A surface that mixes exposed aromatic rings with acidic and basic side chains poses an awkward chemical problem. A binder has to cover the greasy parts without stranding a charge away from water or from a partner. The site in question here belongs to the archaeal signal recognition particle 19 kDa protein, and the binder was a 122-residue nanobody.

Target sequence: MAFDADKAWVLWPEYFDSSRSRSQGRRVPKELSIQNPQMENIIKAVDTLQLGHKMEEGKSYPAAWWNKQGLLLVENNMPKNELLIKVAQKLKKIQKN

Starting nanobody: QVQLQESGGGLVQPGGSLRLSCAASGFTDDDYELSWVRQAPGEGREWVSSIPIFNGRKYYADSVKGRFTIARDNVKNTLYLLMDSLKSDDTAVYYCAKINLDTIRSMKNIYWGQGTQVTVSS

In silico complex, binder last:
């Protein structure tokens, strides 16, 4: 499913992590978050929402630290906070913590 | 407006040390990282070190691990790179960069400083 990667939202696992404060990267309410969110399950959650997505293994300059885990890109068809809430709801069902 | 200003570069002998600073201002994003990137003469830019704001972790390229230390002063919004055990291979212009982590693929999401020259020579 094609989408504009340059406008795509990046989904970081920290967004959904119940062990983090908002200043530490959590972007959903604690009740919608889970412990130790796994990228594999975040991908499944996005997939159940039928949104275009891909995992990029970046050697992209300048940031290389995420190179090993990859970047999860999700098509940008709604405001990011709305997307994060929908993903969190699915993720919580997929990954029991 | 995002502004980045590097300082602290200079000429140093092999084995020496330098501390680079990057004064940063104009940030309103919550999801960004600050990075050091260097460019040797006639070469492409090489990532050196990063500190993503949302997790506070420090990352280093293998070529500098154990010798360089990245640090941030959250009160002054100043990024530092402490460089120890410098080698001739470290000679480069060192750039500070701010990268938007929400849409990292866009070239418009990277802000660069002007760079500071580091020269390691005997």
């Amino acid at each position: 499913m094609a989408f504009d990667a340059d406008k795509a939202w990046v989904l970081w696992p920290e967004y959904f992590d119940s062990s983090r404060s908002r200043s530490q990267g959590r972007r959903v309410p604690k009740e919608l978050s889970i412990q130790n969110p796994q990228m594999e399950n975040i991908i499944k959650a996005v997939d159940t929402l039928q949104l275009g997505h891909k995992m990029e293994e970046g050697k992209s300059y300048p940031a290389a630290w995420w190179n090993k885990q990859g970047l999860l890109l999700v098509e940008n068809n709604m405001p990011k906070n709305e997307l994060l809430i929908k993903v969190a709801q699915k993720l919580k069902k997929i990954q029991k913590n | 407006q995002v502004q980045l200003q590097e300082s602290g570069g200079g000429l140093v002998q092999p084995g020496g040390s330098l501390r680079l600073s990057c004064a940063a201002s104009g940030f309103t994003d919550d999801d960004y990282e600050l990075s050091w990137v260097r460019q040797a003469p006639g070469e492409g830019r090489e990532w050196v070190s990063s500190i993503p704001i949302f997790n506070g972790r420090k990352y280093y390229a293998d070529s500098v691990k154990g010798r360089f230390t990245i640090a941030r002063d959250n009160v002054k919004n100043t990024l530092y790179l402490l460089m120890d055990s410098l080698k001739s291979d470290d000679t480069a212009v060192y750039y500070c960069a701010k990268i938007n982590l929400d849409t990292i693929r866009s070239m418009k999401n990277i802000y660069w400083g002007q760079g500071t020259q580091v020269t390691v020579s005997s």

All structures and binding effects here came from computation, not measurement. Each mutant carried one swap and was compared with the parent, meaning the best design up to that point. Residues are numbered sequentially along each chain, not by an antibody scheme.

## Tyr59 to Ile

The first swap was Tyr59 to Ile in CDR2, and the resulting nanobody was predicted to bind more loosely than the starting design. Tyr59 had rested against the target's Trp65, whereas the mutant could not be placed with confidence. A branched side chain may have been a poor substitute for ring-to-ring contact, and Tyr59 stayed.

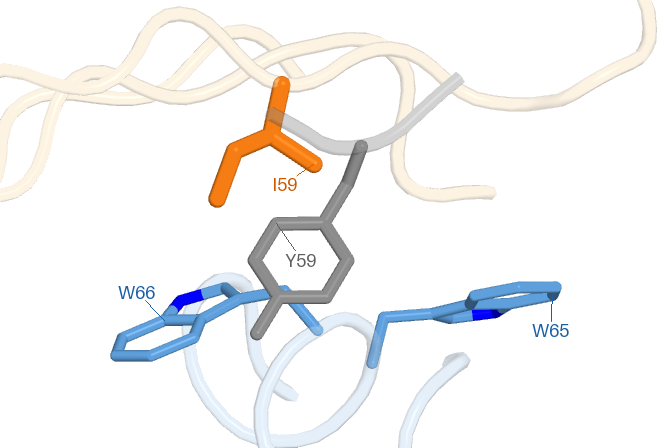
Tyr59 to Ile, with the old side chain in gray, the new one in orange, and target residues Trp65 and Trp66 in blue. In every panel, a dashed line is a polar contact in that particular model; the text counts only contacts that most of the models share.

## Ile104 to Trp

With Ile104 to Trp in CDR3, the modelled complex seemed far more tightly bound. Isoleucine had touched the target's Val10, Trp66 and Leu71. Tryptophan kept Leu71, reached target residues Ala5, Asp6, Glu56, Tyr61, Pro62 and Leu73, and formed a backbone-to-backbone hydrogen bond with Ala8. The broad ring probably fitted this partly polar pocket better.

The nanobody also shifted, and its Glu33 left the target's Trp65 for Trp66 and the Ala64 backbone. This mutant became the parent.

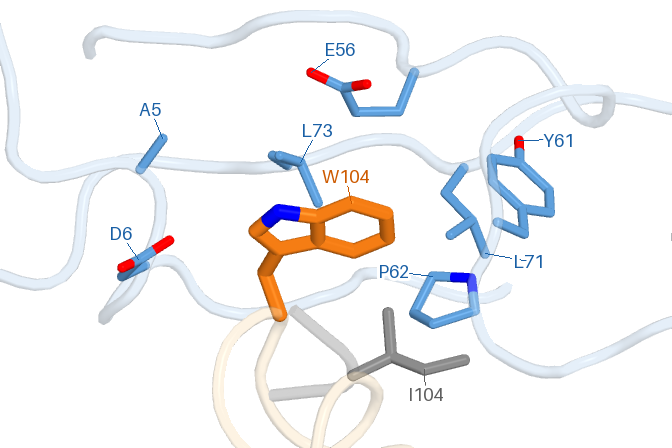
Ile104 to Trp among target residues Ala5, Asp6, Glu56, Tyr61, Pro62, Leu71 and Leu73.

## Glu33 to Lys

The Glu33 to Lys mutant, altered in CDR1, was built from the new parent and computed to be much the weaker binder. Glutamate had hydrogen-bonded to the target's Trp66 and Ala64 backbone, while lysine merely lay against Trp66. Lysine's charged amine cannot accept hydrogen bonds as a carboxylate does, which may explain the loss.

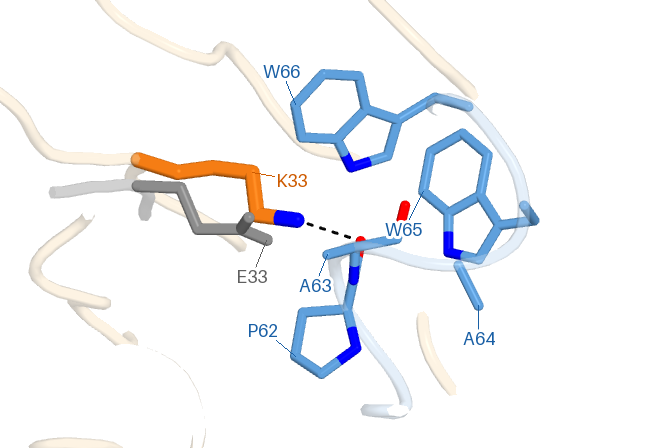
Glu33 to Lys beside the target stretch from Pro62 to Trp66.

## Asp102 to Thr

Applied to the parent, Asp102 to Thr in CDR3 was predicted to be roughly neutral for binding. The pose moved and the salt bridge to the target's Lys80 disappeared, but threonine preserved the contact with target Trp9 and the backbone hydrogen bonds to Val10 and Lys80. The negative charge itself therefore looked dispensable. With no clear gain, the parent kept Asp102.

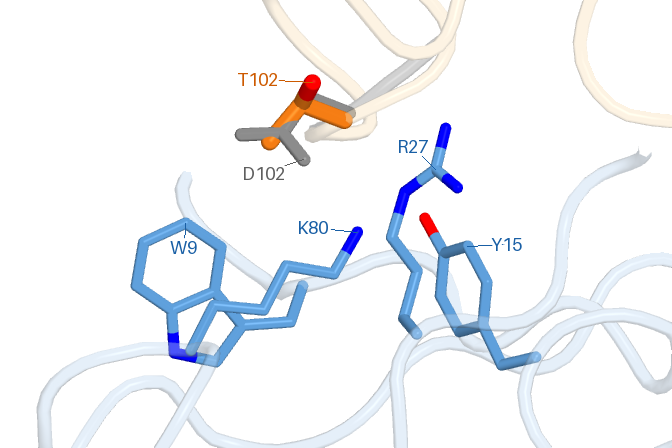
Asp102 to Thr near target residues Trp9, Tyr15, Arg27 and Lys80.

## Asp31 to Ile

Asp31 to Ile in CDR1 was expected to leave the nanobody far less able to bind. Aspartate had formed salt bridges with the target's Arg27 and Lys80, while touching and hydrogen-bonding to Tyr15. No reliable binding arrangement emerged for the mutant, plausibly because a hydrocarbon offered this basic patch neither a countercharge nor a hydrogen bond.

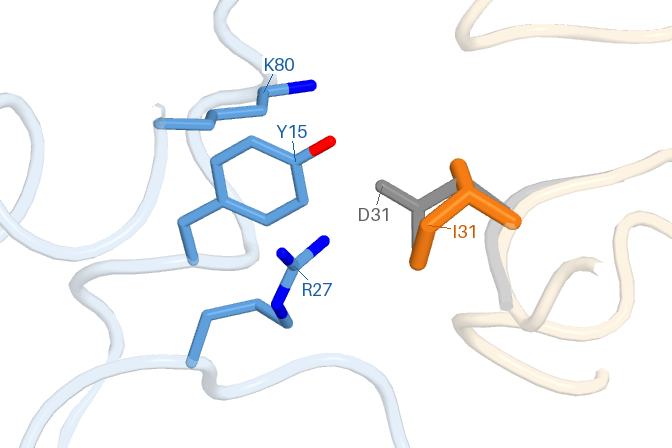
Asp31 to Ile, with the mutant overlaid on the parent's pose, near target Tyr15, Arg27 and Lys80.

## Trp104 to Val

Next came Trp104 to Val, which gave a far looser predicted binder than the parent. Valine reached only the target's Trp66 and Leu71, the backbone bond to Ala8 was gone, and the nanobody changed position. Like the original isoleucine, this short, branched residue seemed unable to span the pocket.

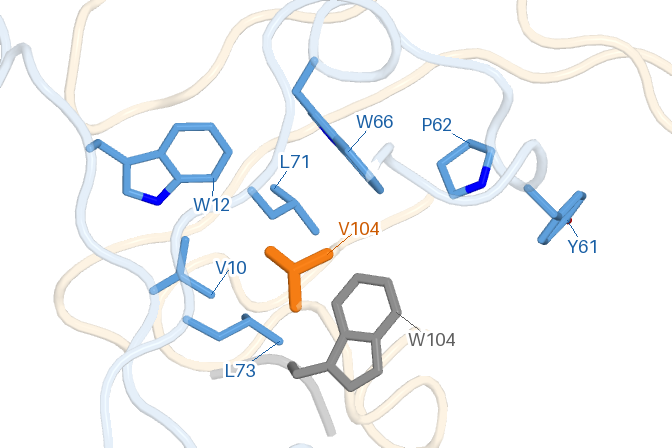
Trp104 to Val among target residues including Tyr61, Pro62, Trp66, Leu71 and Leu73.

## Phe54 to Leu

With Phe54 to Leu in CDR2, the complex was modelled as much more loosely bound. Phenylalanine had nestled against the target's Trp12, Glu14 and Trp66, with its backbone bonded to that of Gly25. The mutant's placement was uncertain. Leucine is also hydrophobic, so the ring's size and flatness probably mattered.

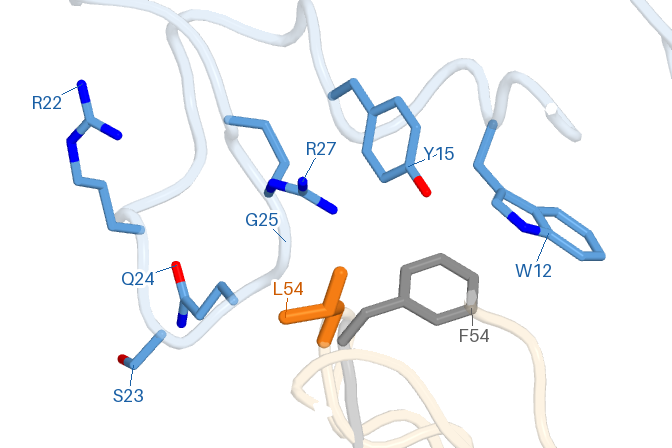
Phe54 to Leu, with the mutant overlaid on the parent's pose, near target Trp12, Tyr15, Gly25 and Arg27.

## Lys108 to His

Built from the parent, the CDR3 mutant Lys108 to His was predicted to be neither clearly stronger nor weaker. Lysine had made a salt bridge with the target's Asp6 and touched Pro62, whereas histidine only grazed target Tyr61. Giving up that ion pair apparently cost little, but the swap was not carried forward.

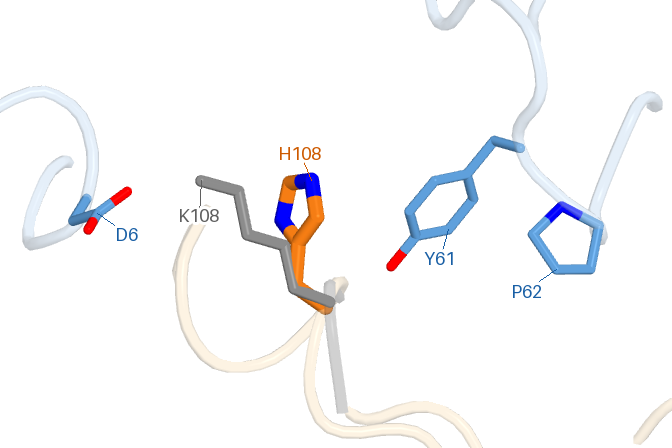
Lys108 to His beside target residues Asp6, Tyr61 and Pro62.

## Glu33 to Arg

Applied to the parent, Glu33 to Arg strongly disfavored predicted binding. Arginine touched the target's Ala63 and Trp66 and hydrogen-bonded to the Ala63 backbone, but glutamate's bonds to Ala64 and Trp66 were lost. Together with the lysine result, this suggested that the target loop preferred an acidic acceptor to a long, positive donor.

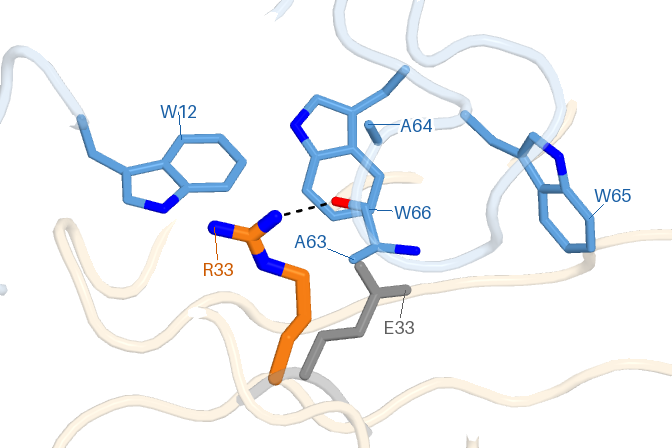
Glu33 to Arg near target residues Trp12, Ala63, Ala64, Trp65 and Trp66.

## Ser50 to Ile

Ser50 to Ile in CDR2 was expected to leave the nanobody about as able to bind as before. Serine had scarcely reached the target's Trp65 and Trp66, and isoleucine settled against both. However, the nanobody's Trp47 and Phe54 lost touch with Trp66, so gains and losses may have cancelled. Ser50 remained.

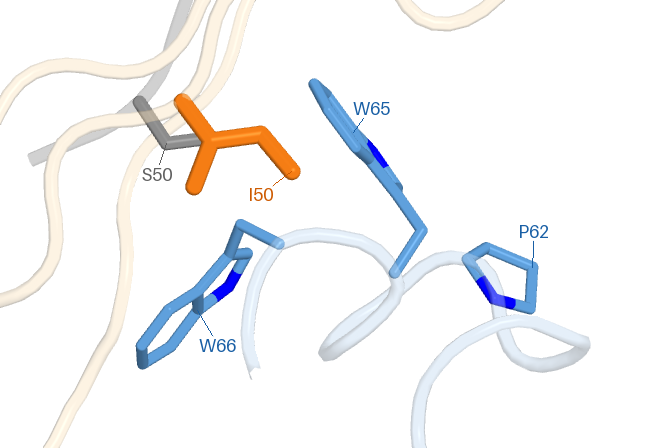
Ser50 to Ile beside target residues Pro62, Trp65 and Trp66.

## Phe54 to Gln

Phe54 to Gln was evaluated for its effect on binding, and the prediction was strongly unfavorable. The swap removed the ring that had lain against the target's Trp12, Glu14 and Trp66, and no trustworthy pose was found. Neither a polar nor an aliphatic replacement had served, which strengthened the case for an aromatic side chain.

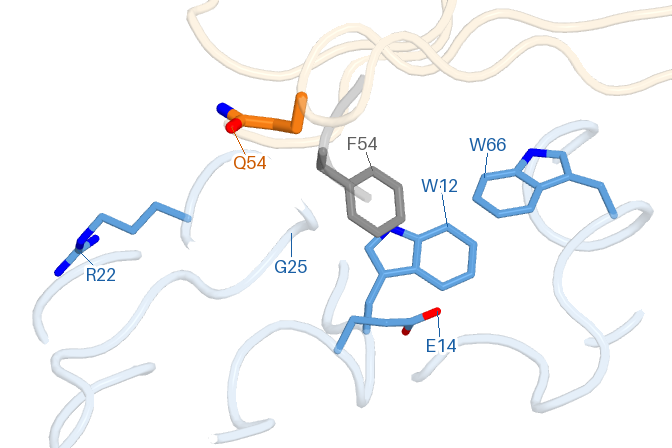
Phe54 to Gln near target residues Trp12, Glu14, Arg22, Gly25 and Trp66.

## Pro52 to Tyr

The swap here was Pro52 to Tyr in CDR2, and the result was a far looser computed binder. Proline had sat against the target's Trp66, but the mutant could not be positioned reliably. Tyrosine may have been too bulky, or the loop may have needed proline's rigidity. The contacts could not distinguish these possibilities.

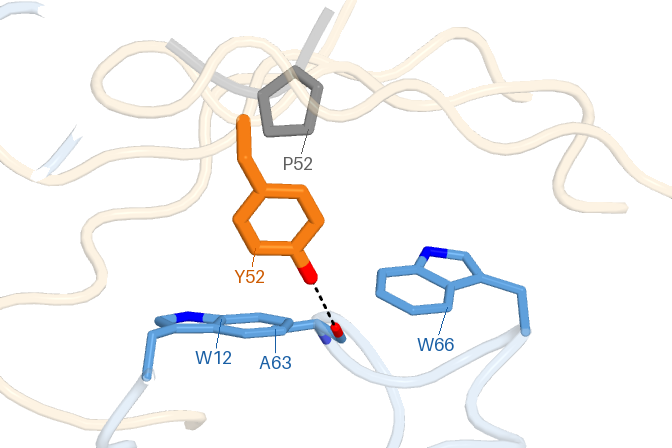
Pro52 to Tyr beside target residues Trp12, Ala63 and Trp66.

## Asp31 to Phe

With Asp31 to Phe, the modelled complex seemed far more loosely bound. In a shifted pose, the ring met the target's Trp12, Glu14, Tyr15 and Gly25. It gave up the hydrogen bond to Tyr15 and the salt bridges to target Arg27 and Lys80. As with isoleucine, a nonpolar surface apparently could not replace those polar partnerships.

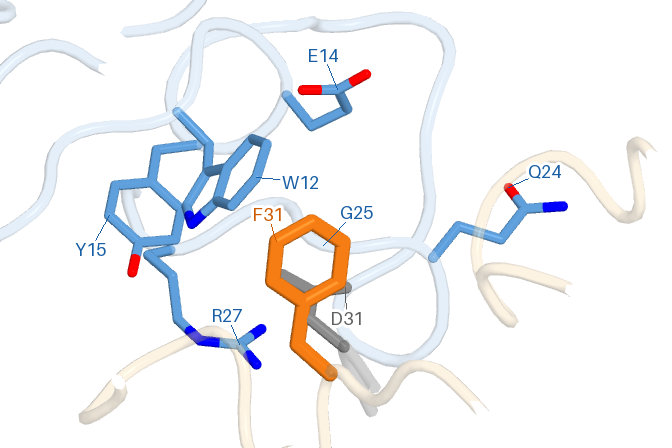
Asp31 to Phe, with the parent overlaid on the mutant's pose, near target Trp12, Glu14, Tyr15, Gly25 and Arg27.

## Leu101 to Val

The Leu101 to Val mutant, altered in CDR3, came out about level with the parent in predicted strength. Both residues leaned on the target's Trp12, and valine added a backbone hydrogen bond to it, while the nanobody's Glu33 changed partners. A smaller hydrophobic residue seemed sufficient but offered no clear advantage, so Leu101 stayed.

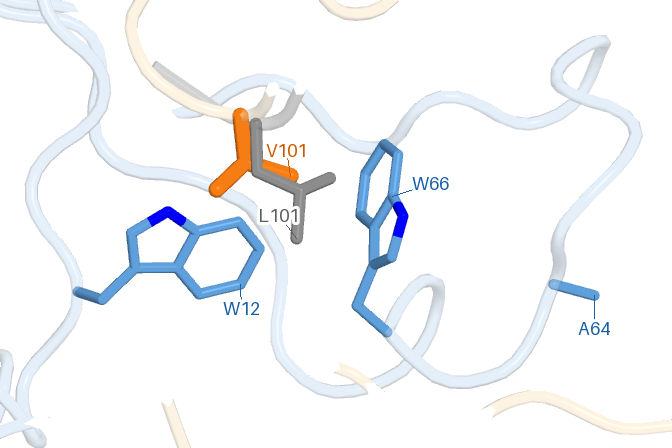
Leu101 to Val near target residues Trp12, Ala64 and Trp66.

## Thr103 to Val

Applied to the parent, Thr103 to Val in CDR3 was computed to disfavor binding heavily. Valine kept threonine's contact with the target's Trp9 and added Lys7. Next door, however, the nanobody's Trp104 lost its contact with target Asp6, and Arg105 lost its backbone bond to that same residue. Since threonine and valine are similar in shape, the hydroxyl may have helped to position the loop.

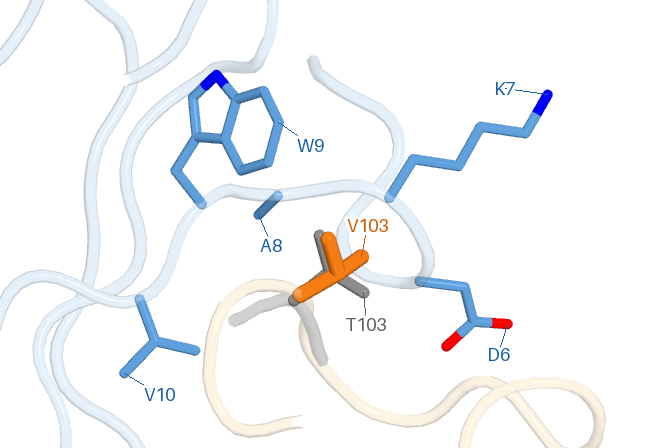
Thr103 to Val alongside the target stretch from Asp6 to Val10.

## Trp104 to His

Trp104 to His was predicted to leave binding ability about where it was. Histidine retained contact with the target's Asp6, Glu56 and Leu73, along with the Ala8 backbone bond. It also hydrogen-bonded to target Tyr61 and the Ala5 backbone. These bonds may have compensated for the smaller ring, an option that valine and isoleucine lacked. The parent kept Trp104.

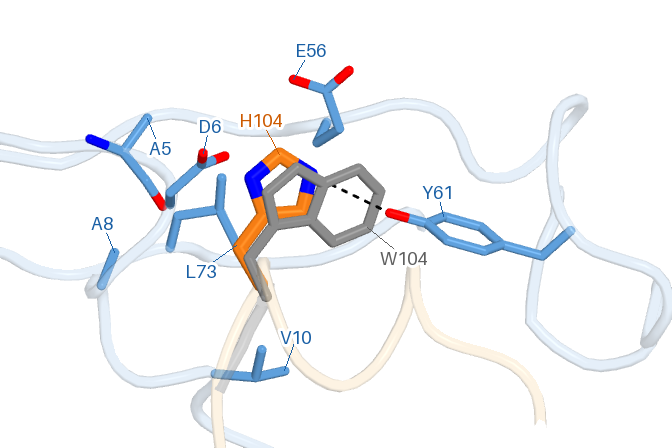
Trp104 to His among target residues including Ala5, Asp6, Ala8, Glu56, Tyr61 and Leu73.

## Met107 to Gln

When Met107 to Gln in CDR3 was evaluated, the computed effect on binding was very unfavorable. Methionine had lain against the target's Ala63 and Leu71, while glutamine found no consistent contact. The two have similar reach, but a polar amide was probably ill suited to this greasy spot.

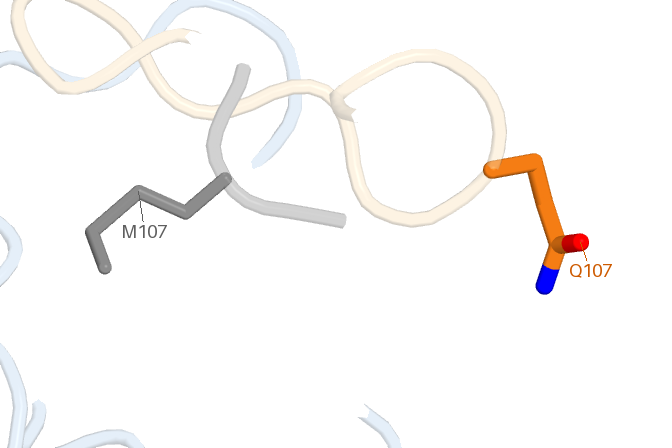
Met107 to Gln, with the parent overlaid on the mutant's pose and no target residue near enough to draw.

## Asp102 to Lys

This swap was Asp102 to Lys, and the resulting nanobody was predicted to bind far more loosely. Aspartate had engaged the target's Trp9, Val10 and Lys80, but the mutant had no dependable pose. Neutral threonine had been tolerated, so the likely trouble was the arrival of a long, positive side chain beside target Lys80.

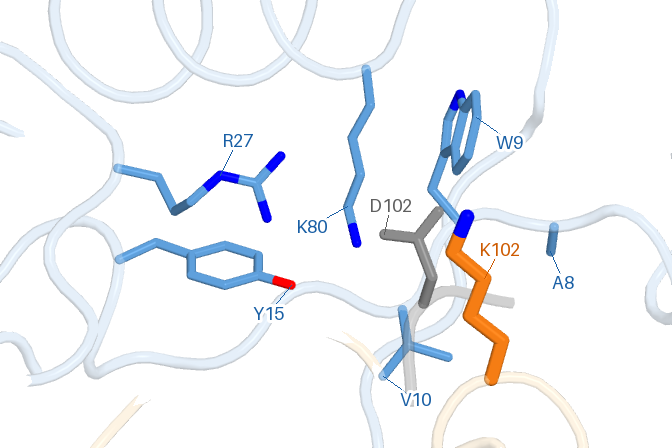
Asp102 to Lys, with the mutant overlaid on the parent's pose, near target Trp9, Val10, Arg27 and Lys80.

## Lys108 to Arg

With Lys108 to Arg, the modelled complex seemed more tightly bound. Arginine kept the salt bridge to the target's Asp6 and dropped the Pro62 contact. The pose adjusted, bringing the nanobody's Val37 against target Tyr61 and its Glu33 to target Trp65.

Arginine's broad guanidinium group may have offered better pairing geometry. The contacts did not settle this, particularly as histidine had done without the bridge at little apparent cost. The swap was kept.

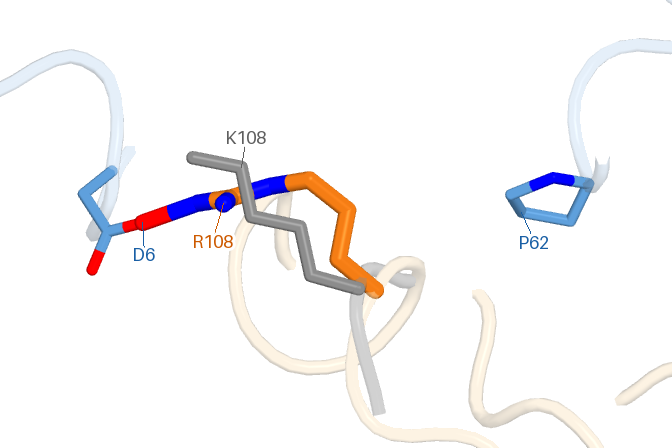
Lys108 to Arg beside target residues Asp6 and Pro62.

## What this target wants from a binder

The best design overall carried Ile104 to Trp and Lys108 to Arg. It was predicted to bind far better than the starting nanobody, with a confidently modelled interface.

Final sequence: QVQLQESGGGLVQPGGSLRLSCAASGFTDDDYELSWVRQAPGEGREWVSSIPIFNGRKYYADSVKGRFTIARDNVKNTLYLLMDSLKSDDTAVYYCAKINLDTWRSMRNIYWGQGTQVTVSS

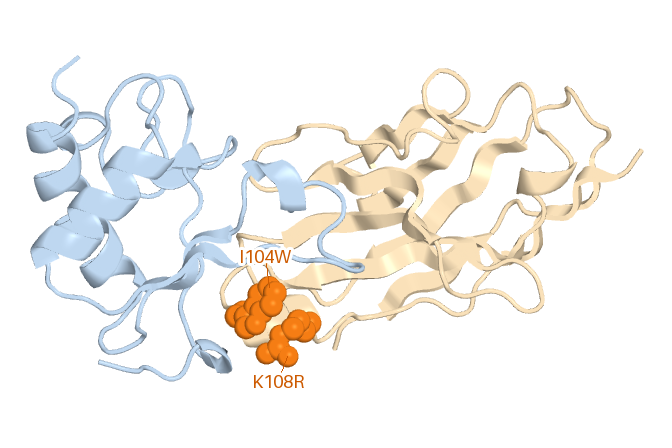
The whole final complex, with the target in pale blue, the nanobody in pale orange, and its changed side chains, Trp104 and Arg108, as orange spheres.

The predictions favored a CDR3 that hydrogen-bonded along the target's backbone at Asp6, Ala8 and Val10 and placed an aromatic ring near target Ala5, Glu56 and Leu73. Tryptophan or histidine at nanobody position 104 supplied that ring. Elsewhere in the loop, they favored threonine at 103, hydrophobic methionine at 107, and arginine at 108, facing target Asp6.

In the other loops, they favored the acids Asp31, beside the target's Tyr15 and Arg27, and Glu33, beside its Trp65 and Trp66. The nanobody's compact Pro52 and aromatic Phe54 and Tyr59 covered target tryptophans, while its untested framework residues Val37, Trp47 and Trp112 met target Tyr61. There was some latitude, since isoleucine at 50, valine at 101, threonine at 102 and histidine at 108 were each tolerated on their own.

On these predictions, the things to avoid in the nanobody were positive charge at 33 or 102, hydrophobic replacements for Asp31, loss of the ring at 54 or 59, a bulky tyrosine at 52, and branched aliphatic residues at 104. Even swaps of similar size, valine at 103 and glutamine at 107, were strongly disfavored, suggesting that polarity had to be matched as carefully as shape.